Mutating a minibinder against a Strongyloidea DUF7758 protein

The target was a DUF7758 domain-containing protein from Strongyloidea.

Target sequence: MVYSDVPKEELAIYADALLHCFHQANSLTRNAAPVLKPNSRRTVWKGVQMAYTELLRVGAKNYPSYHPERIALLDDLAYLCHLYADICDQATVTICMIEAARARASDEKLDEMDRIKTAQRLKEIDHHLLECRRLQRLQELRTTKTKKPCKLKRLWKLIFRRSKPCK

Starting binder: MTPVERVEKLLRKFLSLRSDDPDELREAWDKAKDELDEALFEIADSSGDPEELAEVFVIFAKIFKEFLKRY

Co-folded model of the target and the binder:
């Protein structure tokens, strides 16, 4: 029987359902994600943004920042940022970092076991976000070299062909 | 029915329940989860078509956003 509304319990069931679906889809497509067509990768990432924006919003309304359910959401999102680093937006990465920092700054309310488990998860979140940023930086460097120097590509040909540094 | 259409139908059926009774929701999800997992496995097992998996993500995201608005 339902009593004076237990929104947390309903929310947990629905959130668990969506998280299960996304976890299963991620698990099944982990090796396939790099071979998705560029438009498909972009479409998936928009879906990730849409779903996790709502999940994070509802989590923040109902749970403190250090709550295991909120940290599980951040871990999933950080992993997806890593997996889709080529197209992942900086706002999403920044939100994950801020939320992880809030979780880290709070909570002496957890017992020792939960604190240890939480710290390990936050470490994994940091790893994924740092890898995402690293991959994006490398992509920027490659894109800058490729696009910007149509003229630079010609310049390299001239330099090597002539072997003269002062031209 | 395509596996992607089956996944959408199963999830929408579960979410249409909109019950205030957590036990009813949990039971409904237990059933839906098994069927969803089977459909997802079928997509992966048959060929792992990346386009179908991309569609599944988009469908989940759209449905979940609609649903979470009430919270």
């Amino acid at each position: 029987m339902v009593y004076s509304d237990v929104p947390k319990e309903e929310l947990a069931i629905y959130a668990d359902a969506l998280l299960h679906c996304f976890h299963q889809a991620n698990s099944l497509t982990r090796n396939a994600a790099p071979v998705l067509k560029p438009n498909s990768r972009r479409t998936v990432w928009k879906g990730v943004q849409m779903a996790y924006t709502e999940l994070l919003r509802v989590g923040a309304k109902n749970y403190p920042s250090y709550h295991p359910e909120r940290i599980a959401l951040l871990d999933d999102l950080a992993y997806l940022c890593h997996l889709y680093a080529d197209i992942c937006d900086q706002a999403t990465v920044t939100i994950c970092m801020i939320e992880a920092a809030r979780a880290r700054a709070s909570d002496e309310k957890l017992d020792e076991m939960d604190r240890i488990k939480t710290a390990q998860r936050l470490k994994e979140i940091d790893h994924h976000l740092l890898e995402c940023r690293r991959l994006q930086r490398l992509q920027e460097l490659r894109t800058t070299k490729t696009k910007k120097p149509c003229k630079l590509k010609r310049l390299w040909k001239l330099i090597f062909r002539r072997s003269k540094p002062c031209k | 029915m395509t596996p992607v259409e089956r996944v959408e139908k199963l999830l929408r059926k579960f979410l249409s329940l909109r019950s205030d009774d957590p036990d009813e929701l949990r039971e409904a999800w237990d059933k839906a989860k098994d069927e969803l997992d089977e459909a997802l496995f079928e997509i992966a097992d048959s060929s792992g078509d990346p386009e179908e998996l991309a569609e599944v993500f988009v469908i989940f995201a759209k449905i979940f956003k609609e649903f979470l608005k009430r919270y």

All structures and binding outcomes here were computed, and none came from a measurement.

1. The first variant of the binder was L53F+F67M+K69R. L53 had rested on target T29 and F67 on target Y14, while K69 grazed target R57. The predicted effect was to weaken binding. F53 moved to target L28 and A32, M67 stayed on target Y14, and R69 had no lasting partner. Losing an aromatic ring at position 67 may have mattered.

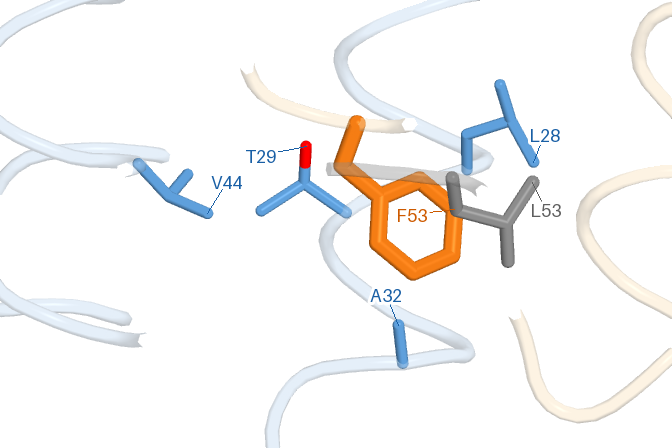
L53F with target L28, T29 and A32, showing the old side chain in gray, the new one in orange and target residues in blue. The close-ups each come from a single predicted structure, whose polar contacts are dashed; the discussion ignores those that don't recur across predictions.

2. In E51D+Y71F, E51 had touched target K37 and hydrogen-bonded to S40, while Y71 lay against target Y14 and bonded through its backbone to K61. Predicted binding afterward was about the same. D51 kept both partners and added a salt bridge to target K37. F71 shifted to target L11, A15 and V58, apparently an even trade.

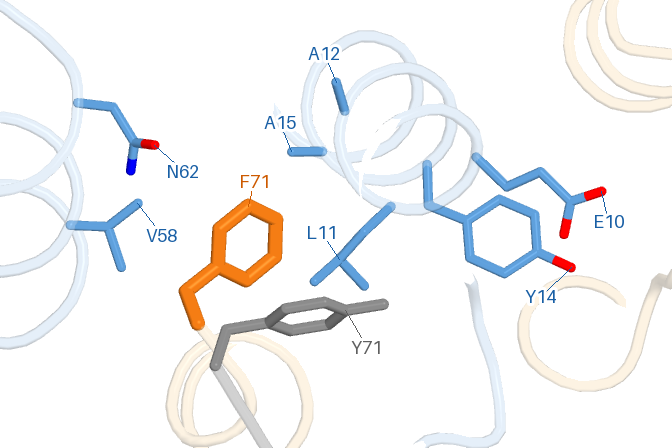
Y71F with target L11, Y14, A15 and V58.

3. L36G+L40Y replaced L36, which sat on target C21, and L40, which brushed target Q24 and L28. The model expected binding to fall. Y40 engaged both neighbors and hydrogen-bonded to target S27, but G36 lost contact. Glycine probably left a gap and made the second helix less stable.

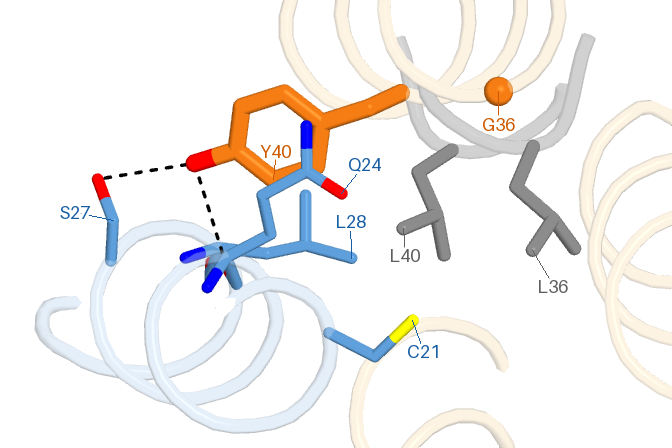
L36G+L40Y with target C21, Q24, S27 and L28.

4. L68V+Y71V shortened L68, which lay across target E54, L55 and V58, and Y71, beside target Y14. The computed effect was to leave binding roughly as it was. V68 hardly reached target E54, while V71 found target L11 and binder F64 gained target A51 and E54. Gains and losses may have canceled.

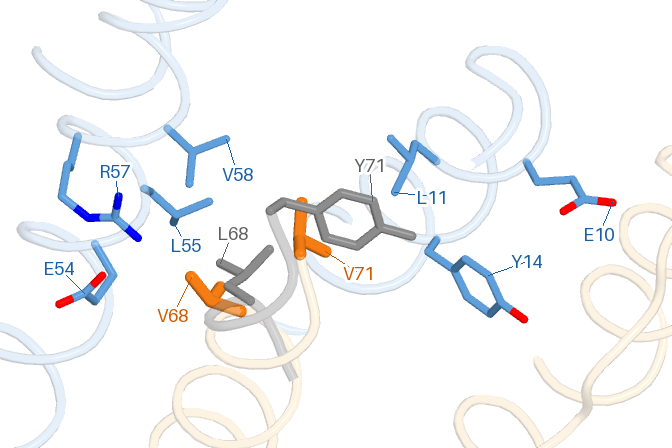
L68V+Y71V with target L11, Y14, E54, L55 and V58.

5. Before L15F+L25Q, L15 had touched target Y14, and L25 had spanned target E10, I13 and Y14. Modeled binding after the change was much the same. Q25 fell out of contact, whereas F15 added target L18, so the larger ring possibly made up for the lost leucine packing.

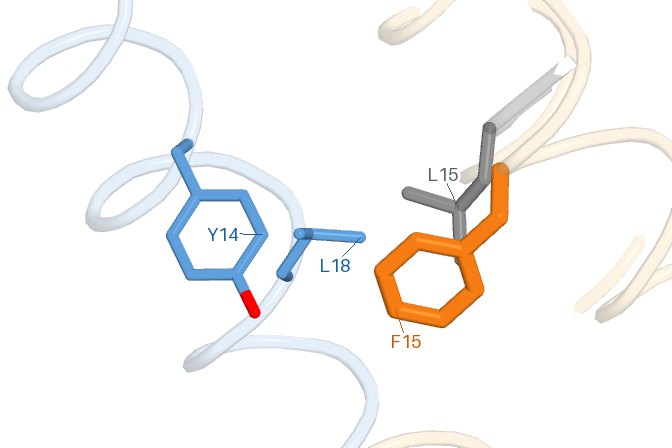
L15F with target Y14 and L18.

6. In D20S+D37E+F60M, D20 had grazed target E10, D37 had hydrogen-bonded to target H20 and Q24, and F60 had covered target C21 and F22. Binding was expected to drop. S20 remained peripheral, E37 kept only the bond to target H20, and M60 exchanged target F22 for A25. Either the lost hydrogen bond or the looser fit against target F22 could have been responsible.

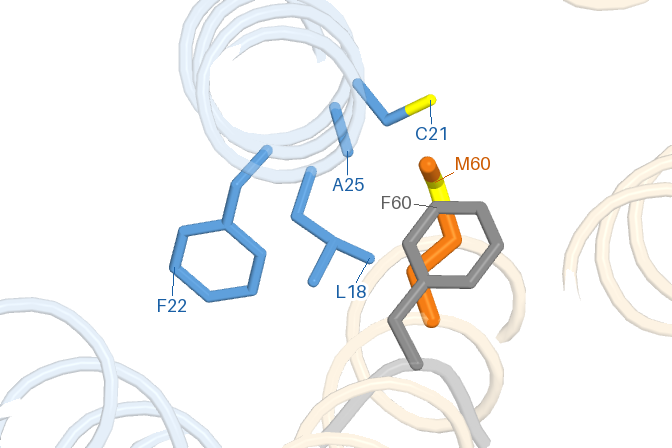
F60M with target C21, F22 and A25.

7. D21T+K33G altered D21, a loop residue just within reach of target E10, and K33, which leaned on target H20. What the pair did to predicted binding was weaken it. Neither new residue held a contact. As in variant 3, a glycine in the second helix plausibly cost both packing and rigidity.

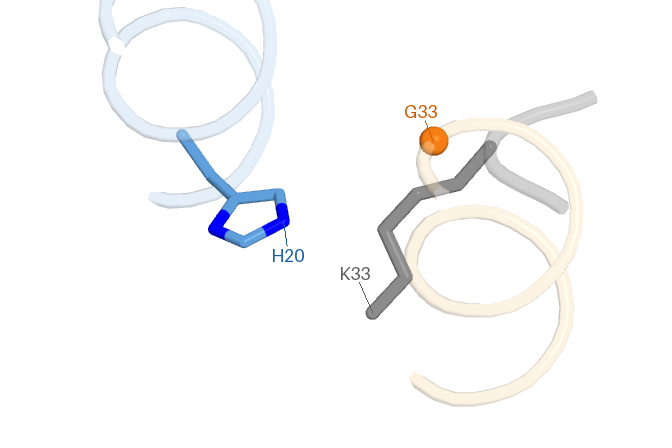
K33G with target H20.

8. F57G+L68E changed the third helix, where F57 had sat among target F22, A25, N26 and V44, and L68 against target E54, L55 and V58. Computed binding afterward was weaker, and the binder shifted. G57 made only glancing contact. E68 formed salt bridges with target R57 and K61 but lay near the like-charged target E54. The new ion pairs probably could not repay the lost hydrophobic burial.

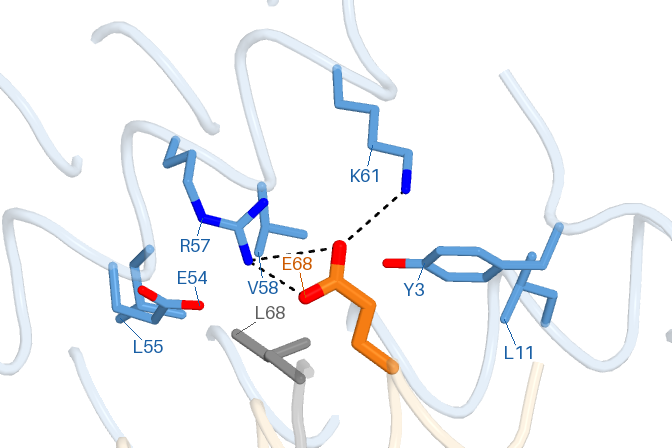
L68E with target E54, L55, R57, V58 and K61.

9. In L25F+L36A, L25 had contacted target E10, I13 and Y14, and L36 target C21. For this pair, the model expected binding to fall. F25 gave up target E10, and A36 scarcely reached target C21. Together with variant 3, this suggested that position 36 needed bulk, though it was never mutated alone.

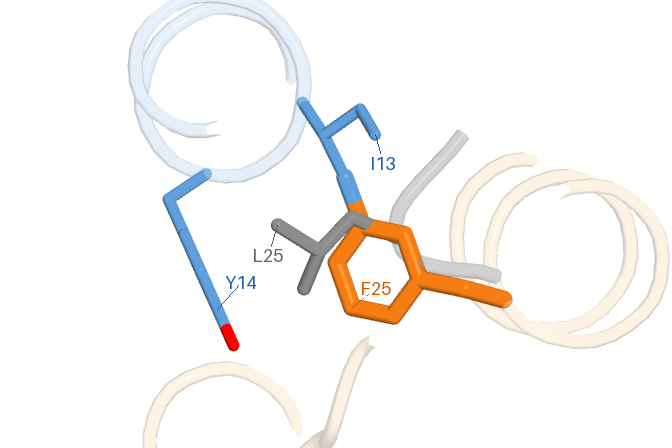
L25F with target I13 and Y14, the old binder overlaid on the new pose.

10. F64V+Y71F replaced F64, which touched target L18 and L55, and Y71, next to target Y14. The predicted effect was to leave binding about as it stood. V64 met target L18, F22 and A51, while F71 turned to target Y3 and V6, forming a backbone hydrogen bond with the former. Position 64 seemed able to manage without a ring.

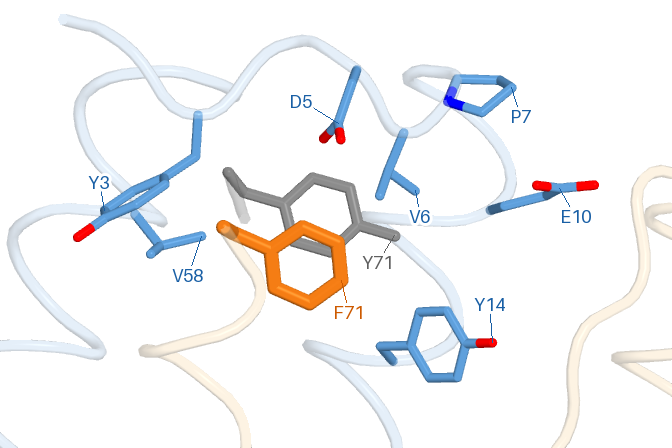
Y71F with target Y3, V6 and Y14.

11. Before F14Y+F60L, binder F14 had rested on target Y14 and A17, and F60 on target C21 and F22. Predicted binding after these mutations was weaker. The new tyrosine had no stable contact, and L60 only skimmed the surface. A hydroxyl may have suited the first patch poorly, and leucine may have underfilled the second.

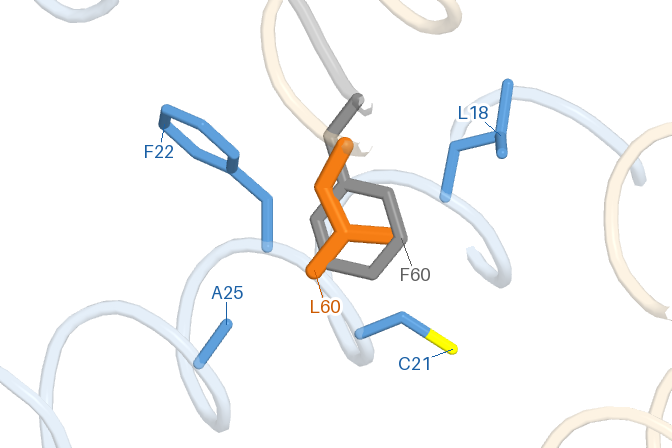
F60L with target C21, F22 and A25.

12. K33F+E51I+Y71L replaced K33 at target H20, E51 at target K37 and S40, and Y71 at target Y14 and K61. The model expected binding to fall sharply. It could not place the binder reliably, so no contacts were available to explain the result. Losing the carboxylate beside target K37 and S40 was one possible cause.

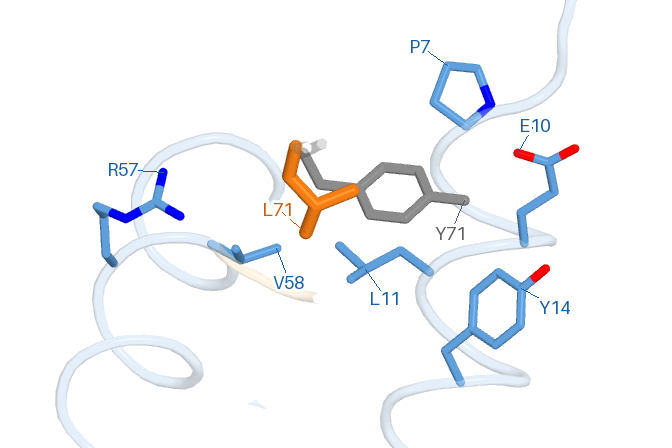
Y71L with target L11, Y14 and V58, the variant overlaid on the earlier design's pose.

13. K65A+Y71V, still on the starting design, shortened K65, which lay along target M50 and E54, and Y71, against target Y14. The predicted effect was to strengthen binding greatly, and this became the running best. A65 kept target M50, while V71 touched target L11 and retained the backbone bond to target K61. Farther off, binder R18, L40 and F41 gained target V2, C21 and Q24, respectively. Smaller side chains may have let the binder settle better. Y71V had brought no net gain alongside L68V, so K65A or the intact L68 could have made the difference.

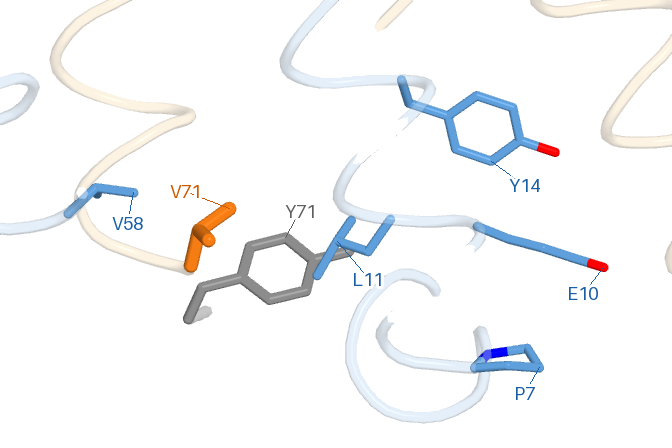
Y71V with target L11, Y14 and V58.

14. F60I+F64I was added to that design, where F60 touched target C21, F22 and A25, and F64 touched target L18, L19, F22 and L55. Predicted binding afterward was stronger, and both mutations joined the running best. I60 held target C21 and F22, and I64 held target L18, L19 and F22. Binder L15 gained target L18, and the backbone of binder L17 bonded to target Y14. Compact isoleucines perhaps let the first helix approach while preserving packing on target F22, which M60 and L60 had loosened.

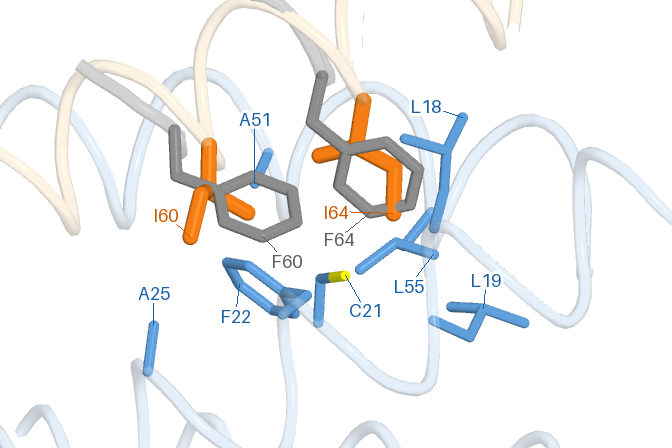
F60I+F64I with target L18, L19, C21 and F22.

15. In A54G+A61Y, A54 had lightly brushed target L36, S40, T43 and V44, and A61 had faced target G47. Binding was expected to decline. G54 only grazed target V44. Y61 added target F22 and A51 and a hydrogen bond to N26, but binder P50 and E51 lost target V35 and K37. The bulky ring may have levered the start of the third helix off that target loop.

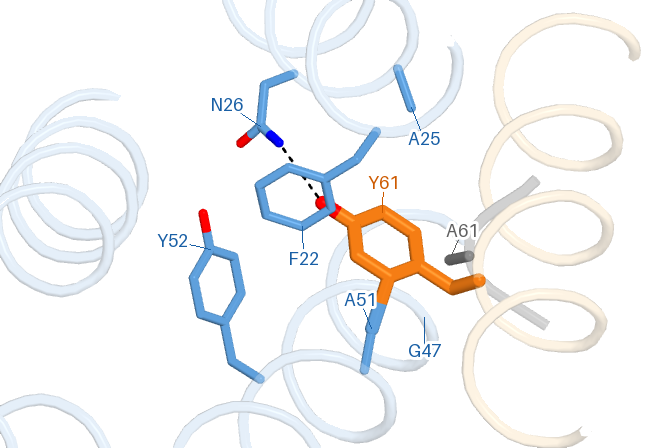
A61Y with target F22, N26, G47 and A51.

16. P22L+L53K+R70K replaced P22 on target E9, L53 on target L28, and R70, which touched target M1 and Y3 and bonded to the former's backbone. The computed effect was to strengthen binding, and all three were carried into the running best. L22 spread over target E9, E10 and I13, K53 lay on target L28 and A32, and K70 kept target Y3. Broader packing by L22 was a plausible contributor, though no variant isolated it.

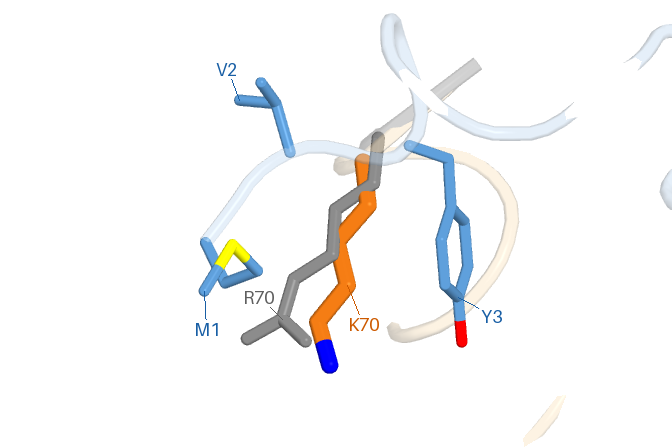
R70K with target M1, V2 and Y3.

17. Before L15Y+K69R, L15 had touched target Y14 and L18, and K69 target E54. Modeled binding afterward was weaker. Y15 kept both partners and hydrogen-bonded to their backbone, while R69 formed a salt bridge with target E54. These gains did not explain the decline, although burying a hydroxyl can cost more than its bonds return.

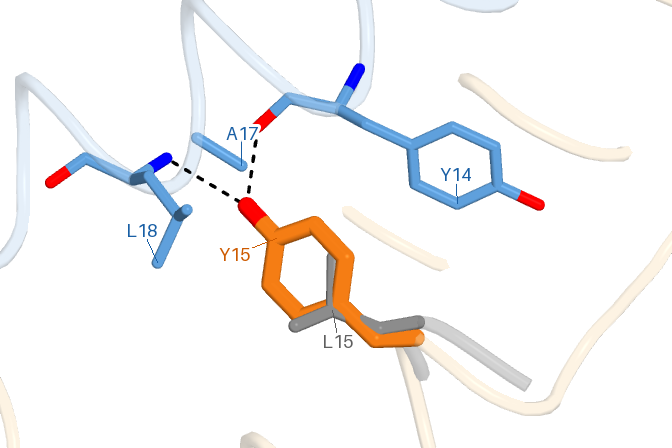
L15Y with target Y14, A17 and L18.

18. E66K+K69R changed E66, which had no regular target partner, and K69, beside target E54. The model expected binding to hold roughly steady. K66 stayed out of contact and R69 again formed its salt bridge, apparently to little benefit. This made L15Y the likelier cause of the decline in variant 17.

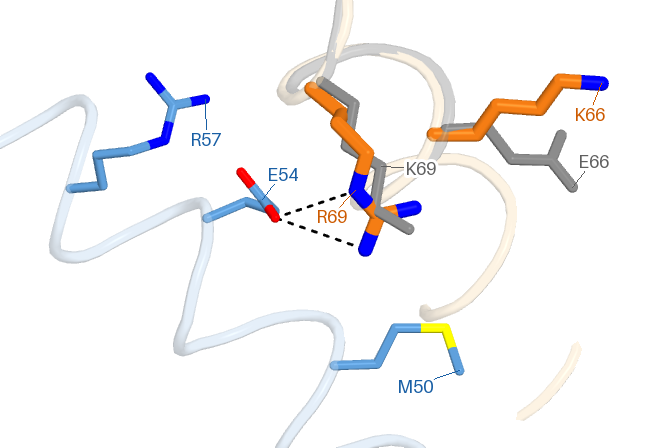
E66K+K69R with target M50, E54 and R57.

19. In L15Y+A54G+F57L, L15 had contacted target Y14 and L18, A54 target L36, and F57 a target pocket of F22, A25, N26, T29, V44, G47 and V48. The predicted effect was to weaken binding. Y15 repeated its backbone bonds, G54 kept only faint contacts, and L57 no longer reached target V44 or G47. An underfilled pocket, the tyrosine or the helical glycine could each have contributed.

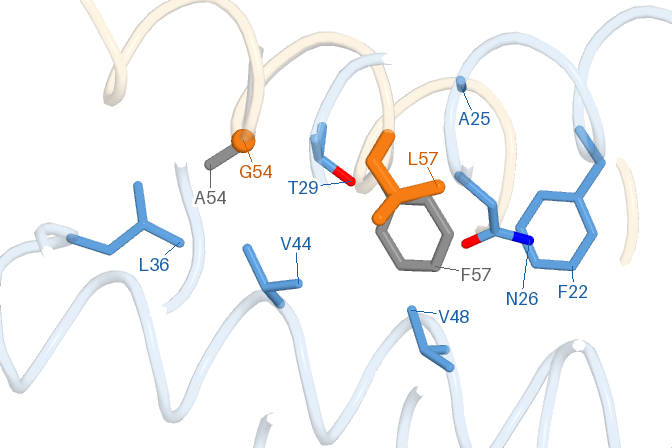
A54G+F57L with target F22, N26, L36, V44 and V48.

The best design overall was variant 16, which carried P22L+L53K+F60I+F64I+K65A+R70K+Y71V. It was predicted to bind far more strongly than the start, with a confidently modeled interface.

Final binder: MTPVERVEKLLRKFLSLRSDDLDELREAWDKAKDELDEALFEIADSSGDPEEKAEVFVIIAKIIAEFLKKV

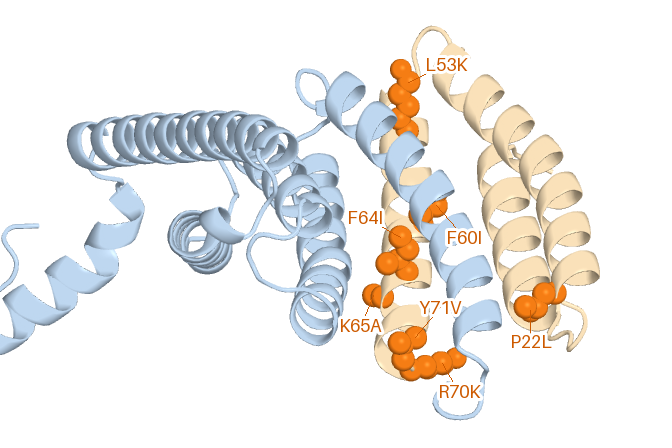
The whole final complex, with the target in pale blue, the binder in pale orange and side chains that differ from the start as orange spheres.

Since mutations always came in groups, preferences at single positions remained inferences. The predictions favored a closely fitted hydrophobic face on the binder's third helix: a large ring at 57 between target F22 and V44, isoleucines at 60 and 64 over target L18, C21 and F22, phenylalanine at 67 near target Y14, and leucine at 68 against target L55 and V58. Small side chains suited the positions around them, with alanine at 61 and 65 opposite target G47 and M50, and valine at 71.

Elsewhere on the binder, they favored nonpolar residues at 14, 15 and 22 along the target helix from E9 to L18, and leucine at 36. Polar groups fitted the edges: lysines at 33, 53 and 70, aspartate at 37 for target H20, and an acidic residue at 51 for target K37 and S40. They disfavored variants that put glycine in a helix, placed tyrosine at 14, 15 or 61, shrank 36 or 57, or made 33 and 51 hydrophobic. Extra hydrogen bonds and salt bridges were no dependable route to stronger predicted binding.